# Side-chain chemistry of a minibinder against tubulin-specific chaperone A

The helical surface of tubulin-specific chaperone A from Eurotiomycetidae poses a mixed chemical problem. Glutamates, arginines and lysines lie among exposed aromatic and aliphatic side chains, so a binder must cover nonpolar surface without burying charges that lack partners. Here a 72-residue minibinder is mutated against this site. All structures and binding outcomes are computed, with no experimental measurement behind them.

Target sequence: MAPRSQLEIATSAVQRLVKEEASYRREAEQQKERIKKLEAQDASTDENRDYMLKQERLALEETERIFPSLKQKIEESIAKLNGLLVEEGKKGAESNVEHINAAKEAIANARVAEREIA

Starting binder: NQQLNLAIYIVENLIERYERQYRLVPIFHPDDDGDNEEAKEILKIIKAIIEILKAILKVLEKLKKKLEELEQ

Predicted complex (target, then binder):
């Protein structure tokens, strides 16, 4: 099996970032839902409610702090992959169409993920 | 009782936080060539912490079950 090209490696890196963005976005939504449930409880129902609410709010802040850095990493990875696409395109008939198509799809998905961070 | 339930919540919360850190290390400190020894060492430490916390959680859950049996 031939070693993976730089284009393939960069494509996989972008794909991984998109998957992680979706995972962290879902985690933040779940944290918000747990916070809403705790806020709706009467404090007399569970004496630990205020402590749990504080911990859930801290966890949400931690998760939300990831997104600016993740957005920057996505932008950097798209830029690197675009550069590799240009170099692959210079090969003309020798270019690998499957790798080009996968890279273009990865970039499109990454731009959607990037917009959902904002 | 409620103190044991709080202890279980705390341990579960810590597991969730360390699992999140475990996922972040390769994103921001990639080991593409297999030569990032610092990242490898950090991942091993985080994994060990998670396994210790899971073991503690199992002990807490067994204690909770036993206390519930004694209250019957």
């Amino acid at each position: 099996m031939a070693p993976r090209s730089q284009l393939e490696i960069a494509t996989s890196a972008v794909q991984r970032l998109v998957k992680e963005e979706a995972s962290y976005r879902r985690e933040a939504e779940q944290q918000k839902e747990r916070i809403k449930k705790l806020e709706a409880q009467d404090a007399s129902t569970d004496e630990n409610r205020d402590y749990m609410l504080k911990q859930e709010r801290l966890a949400l802040e931690e998760t939300e702090r990831i997104f600016p850095s993740l957005k920057q990493k996505i932008e950097e990875s798209i830029a690197k992959l675009n550069g590799l696409l240009v170099e692959e395109g210079k090969k003309g008939a020798e270019s690998n169409v499957e790798h080009i198509n996968a890279a273009k799809e990865a970039i499109a998905n990454a731009r959607v993920a990037e917009r959902e961070i904002a | 009782n409620q103190q044991l339930n709080l202890a279980i919540y705390i341990v579960e919360n810590l597991i969730e936080r360390y699992e999140r850190q475990y996922r972040l290390v390769p994103i921001f400190h990639p080991d593409d060539d297999g030569d990032n020894e610092e990242a490898k060492e950090i991942l091993k430490i985080i994994k060990a912490i998670i396994e210790i916390l899971k073991a503690i959680l199992k002990v807490l859950e067994k204690l909770k079950k036993k206390l519930e049996e004694l209250e019957q």

Helix 1 of the binder makes the initial contacts. All mutations are in the binder, and each variant is built from and compared with the parent sequence, meaning the best design so far.

## The amino-terminal patch and charged center

The Y9F and N13M variant outperforms the starting design in silico. F9 gives up the tyrosine's hydrogen bond to target E56 but rests against that residue, while still covering target M52 and Q55. Where N13 only grazes target Q55, M13 lies against both Q55 and E56. Broader nonpolar contact may outweigh the lost bond, although neither mutation is tested alone. Both enter the parent sequence.

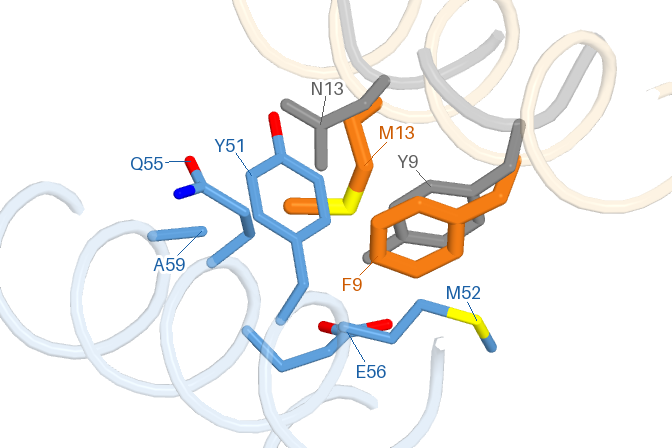
Y9F and N13M near target Y51, M52, Q55, E56 and A59, with old side chains gray, new ones orange and target residues blue. In every panel, a dashed line is a polar contact in that particular model; the discussion ignores those that don't recur across predictions.

Combining E16D, R17K and L24K gives a poorer predicted binder. D16 keeps the salt bridge to target R34, but K17 loses the one to target E62, and K24 abandons the leucine's contacts with target Y24 and I66. The binder shifts, and its M13 and R20 also lose contacts. A charge at position 24 may suit that nonpolar patch badly.

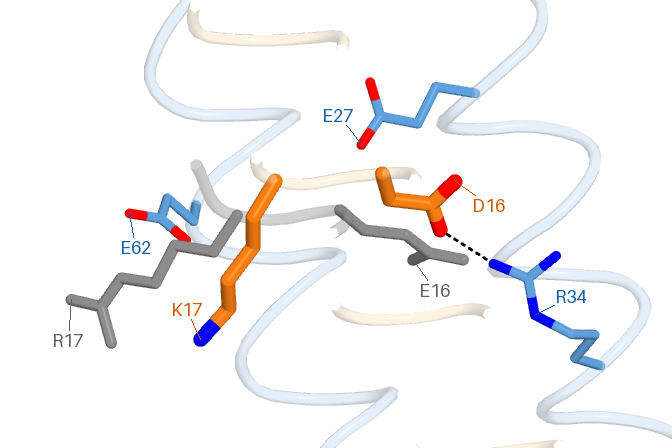
E16D and R17K with target E27, R34 and E62.

With E16H and F28V, the variant is expected to be a far weaker binder. No reliable pose emerges, so only the former contacts offer clues. Histidine lacks the negative charge that pairs binder E16 with target R34, and valine may be too short to reach target S69 as F28 does.

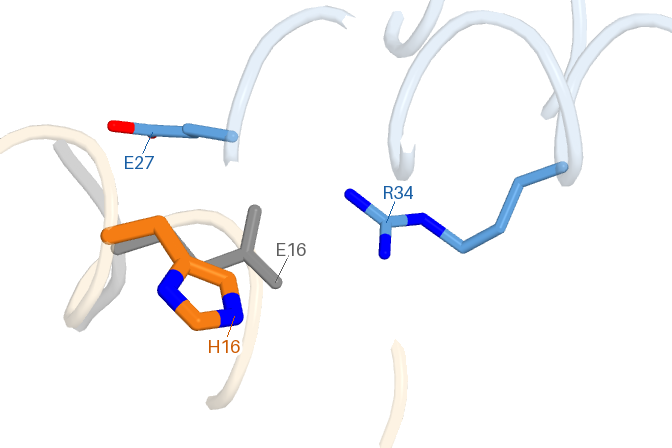
E16H with target E27 and R34.

## Nonpolar contacts along helix 1

The F9I and I27Y pair is predicted to destabilize the complex severely, and its placement is uncertain. In the parent sequence, F9 covers target M52, Q55 and E56, while I27 sits among target L17, E20 and L70. A branched side chain may fit the first surface poorly, or a bulky ring may crowd the second.

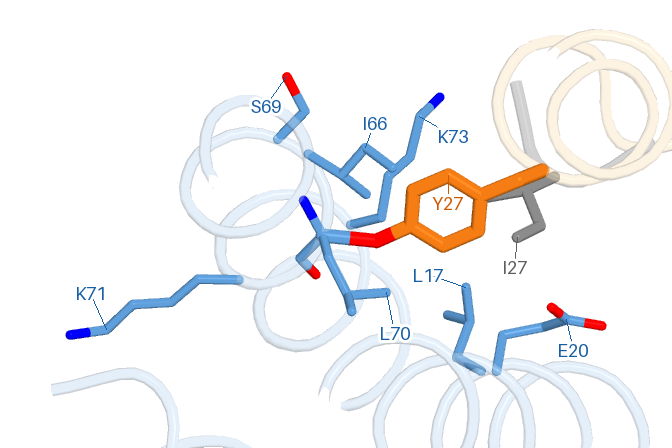
I27Y among target L17, E20, I66, S69, L70 and K73.

A variant carrying L6Y, R23Y and I27D is far inferior by the score and cannot be placed with confidence. It enlarges the side chain facing target N48 and Y51 and removes the arginine that bridges target E20 and E27. It also puts a carboxylate where I27 meets target L17, E20 and L70, which could incur both desolvation and repulsion.

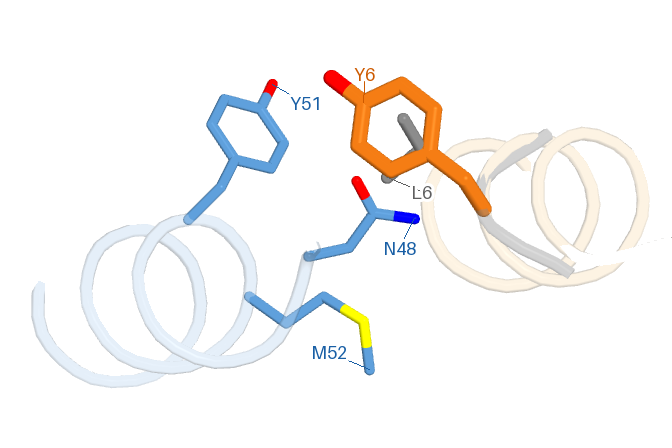
L6Y, laid onto the earlier design's pose, with target N48, Y51 and M52.

F9L together with I10D underperforms by a wide margin in silico, leaving no dependable model of the complex. Leucine removes the ring lying on target M52, Q55 and E56. Binder I10 only brushes target Y51, but aspartate there adds charge and favors helices less, so either mutation could contribute.

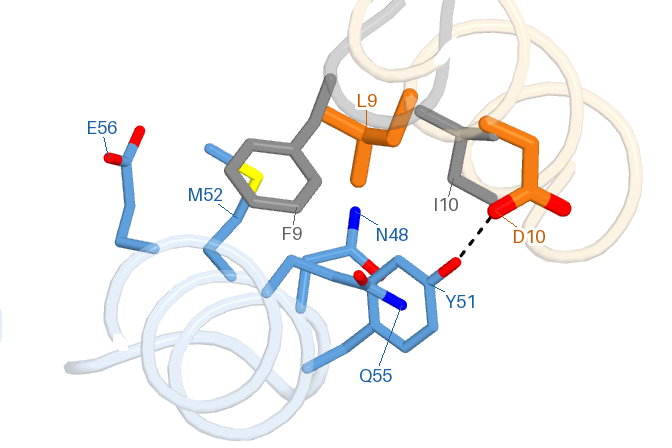
F9L and I10D with target N48, Y51, M52, Q55 and E56.

## The carboxyl end of helix 1

R17K, P26Y and E51K together yield a better predicted binder. K17 retains the salt bridge to target E62 this time, Y26 takes over the proline's contact with target R16, and binder position 51 stays off the interface. Binder R20 and F28 gain contacts with target T63 and K73, respectively, while R23 loses its bridge to target E20 and L24 parts from target Y24. A ring may suit the flat guanidinium of target R16, but its contribution is not isolated. All three mutations are carried forward.

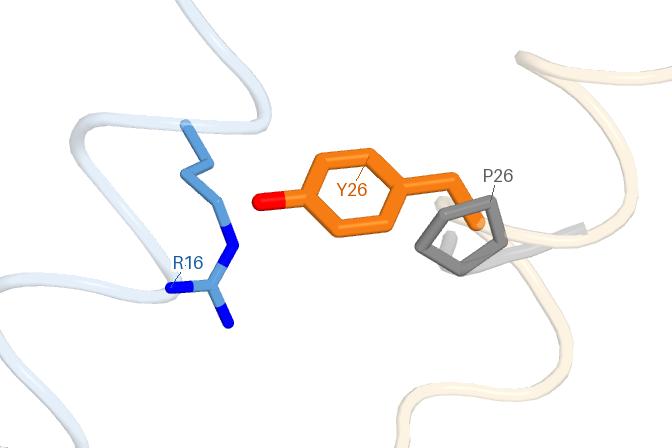
P26Y beside target R16.

The Q21M and L24A variant is level with the parent sequence by the score and is not retained. Position 21 makes no lasting contact either way. A24 loses the leucine's contact with target I66, but its backbone hydrogen-bonds to target Y24, and binder F28 now reaches I66, which may compensate.

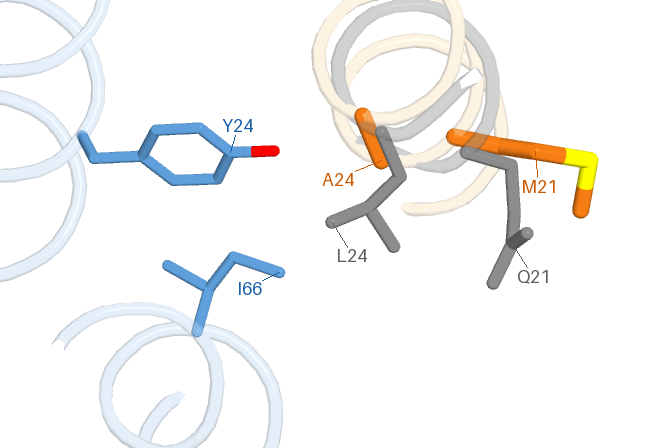
L24A and Q21M with target Y24 and I66.

Introducing M13H, R23Y and D32V is predicted to destabilize the complex greatly. H13 gains a hydrogen bond to target E56 but leaves target Q55. Y23 still lies against target E20 and Y24, yet cannot form the arginine's salt bridge to target E27. In the binder's loop, V32 loses both the contact with target I9 and the bridge to target R16. The missing charge pairs are a plausible cause.

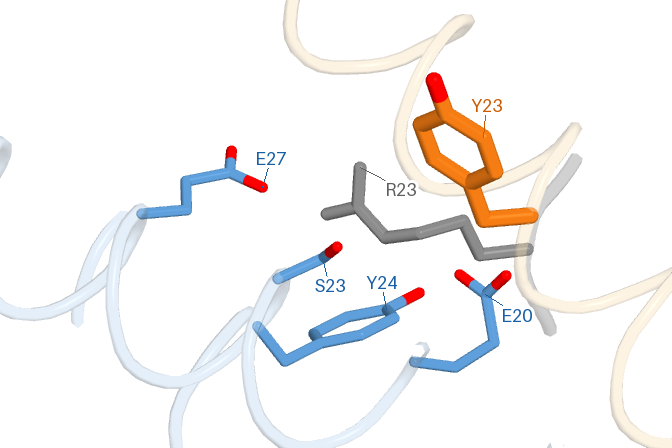
R23Y with target E20, S23, Y24 and E27.

Pairing L24A with L53N leaves predicted binding about the same, so the parent sequence stands. Again the A24 backbone bonds to target Y24 and binder F28 takes over target I66. Position 53, in binder helix 2, has no steady contact before or after.

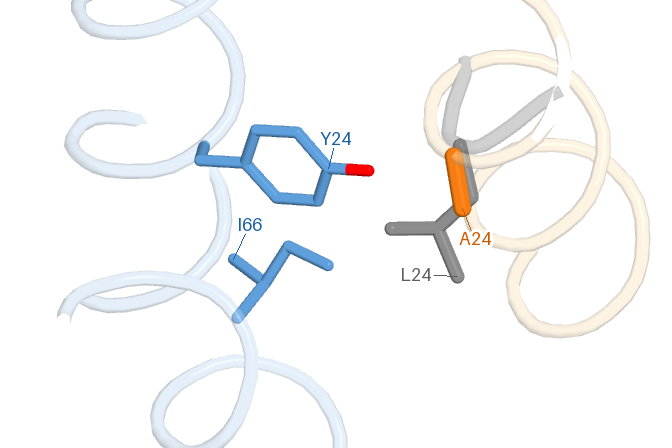
L24A with target Y24 and I66.

The combination of L6Y, R23N, Y26W and F28M is a much poorer predicted binder, with no trustworthy pose. Asparagine cannot replace the charge that R23 offers target E27. The other mutations reshape side chains resting on target N48 and Y51 (position 6), R16 (position 26), and S69 and K73 (position 28), so the cause remains unresolved.

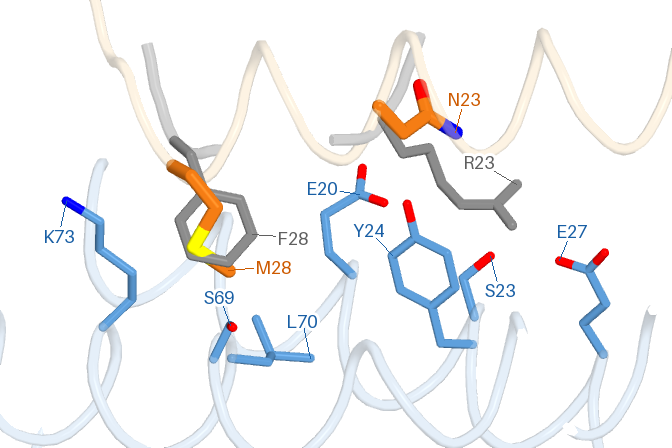
F28M and R23N with target E20, Y24, E27, S69, L70 and K73.

A variant with F9H, R23E, L24Y and Y26F underperforms heavily in silico, and its binding geometry is undetermined. R23E reverses a charge beside target E20 and E27, probably turning attraction into repulsion. A more polar ring near target M52, added bulk at target I66 and a lost hydroxyl near target R16 may also matter.

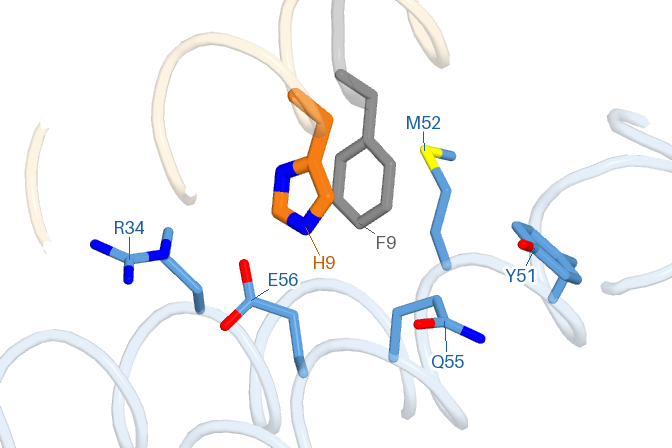
F9H with target R34, Y51, M52, Q55 and E56.

## The middle of helix 1

F9Y, I10P, E16Q and R20E produce a variant that is far inferior by the score and has no credible pose. In the parent sequence, R20 bridges target E27 and E62, both of which would be expected to repel a glutamate. In addition, Q16 lacks the charge that pairs with target R34, and proline may disrupt helix 1.

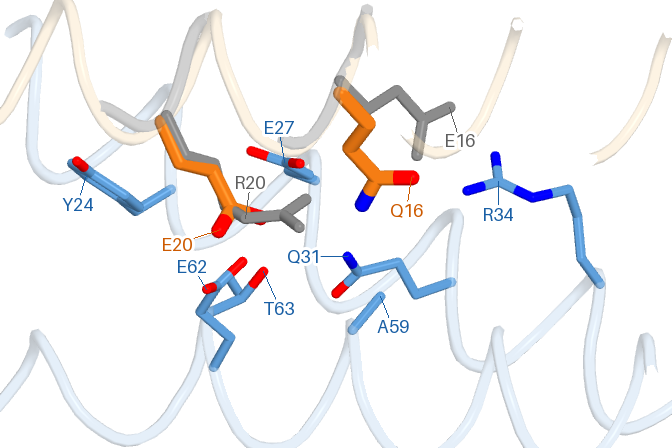
R20E and E16Q, laid onto the earlier design's pose, with target Y24, E27, R34, E62 and T63.

The F9L, M13G and E16I variant is expected to be a weaker binder. L9 meets target N48 and Y51 in place of M52, Q55 and E56, while G13 and I16 make no stable contact. Losing the methionine's packing and the bridge to target R34 apparently outweighs any relief from removing binder E16's charge near target E27 and E56.

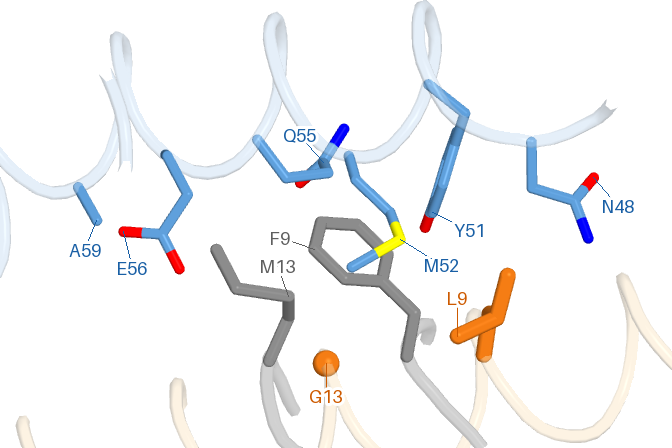
F9L and M13G with target N48, Y51, M52, Q55 and E56.

## The rim and outer surface

With N5D, E19G, L24A and N36D, the variant is superior by the score and becomes the parent sequence. Binder positions 5, 19 and 36 make no steady contact before or after. A24 again trades target I66 for a backbone bond to target Y24, while binder F28 loses target K73 and D32 loses its bridge to target R16. These contacts do not explain the gain, particularly as earlier L24A variants are neutral.

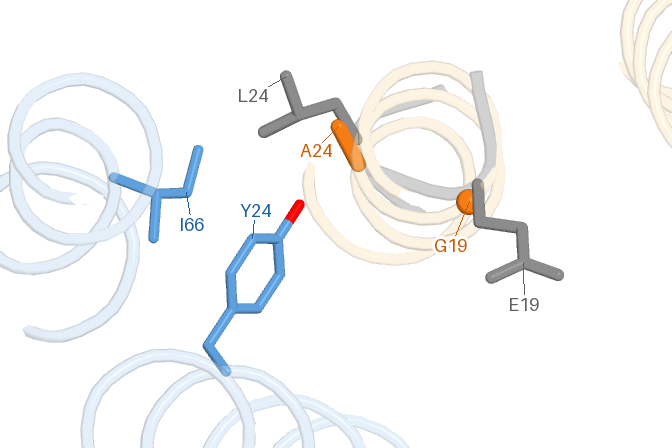
L24A and E19G with target Y24 and I66.

I45E with K66E performs about as well as the parent sequence in silico and is not adopted. Both positions lie in binder helix 2 and make no persistent target contact, which may explain why they tolerate acids.

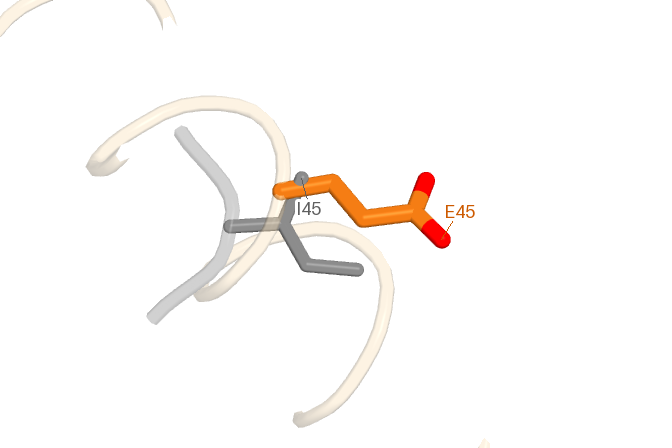
I45E, with no target residue close enough to be drawn.

E12K and P30M are jointly predicted to stabilize the complex, and both are kept. Neither position holds a target contact before or after. However, binder D32, in the same loop as M30, now rests on target A13 and forms a salt bridge with target K80. Replacing proline may let the loop resettle, although a longer-range electrostatic effect of K12 is also possible.

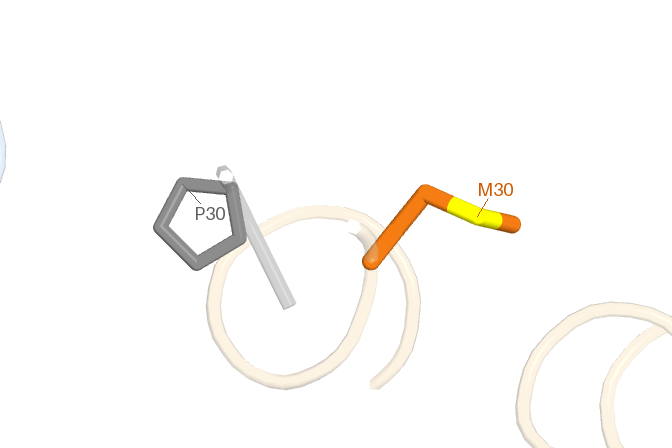
P30M, with the old binder laid onto the new pose and no target residue close enough to be drawn.

## The assembled interface

This last variant is the best overall, a far better predicted binder than the starting design, with a confidently modelled interface. It carries N5D, Y9F, E12K, N13M, R17K, E19G, L24A, P26Y, P30M, N36D and E51K.

Final binder: NQQLDLAIFIVKMLIEKYGRQYRAVYIFHMDDDGDDEEAKEILKIIKAIIKILKAILKVLEKLKKKLEELEQ

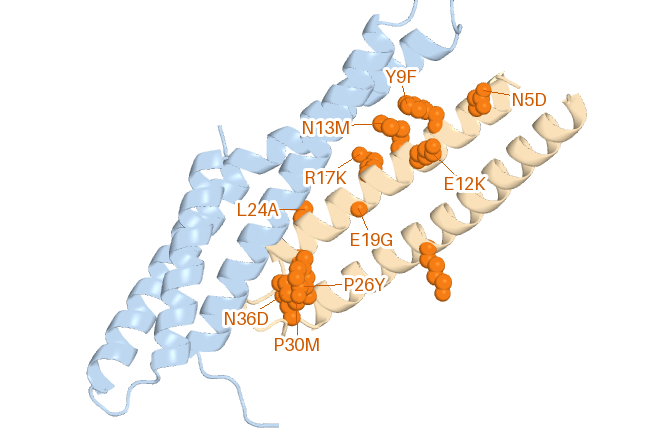
The whole final complex, with the target pale blue, the binder pale orange and side chains that differ from the start as orange spheres.

The predictions favor a helix with a charged center and nonpolar contacts on either side. At the center, binder R20 and R23 and a basic residue at 17 pair with target E27 and E62, while an acid at 16 meets target R34. Toward the amino terminus, binder L6, F9 and M13 cover target N48, Y51, M52, Q55 and E56. At the other end, binder I27 and F28 cover the patch around target L17, I66 and L70, Y26 lies on and hydrogen-bonds to target R16, and alanine suffices at 24. The binder's loop supplies an acid, D32, for target K80.

The predictions disfavor variants that remove or reverse the central charges, put charges at binder positions 10, 24 or 27, replace F9 or F28, or insert proline within the early turns of helix 1. Because these mutations all come in combinations, each caution is an inference from the pattern as a whole.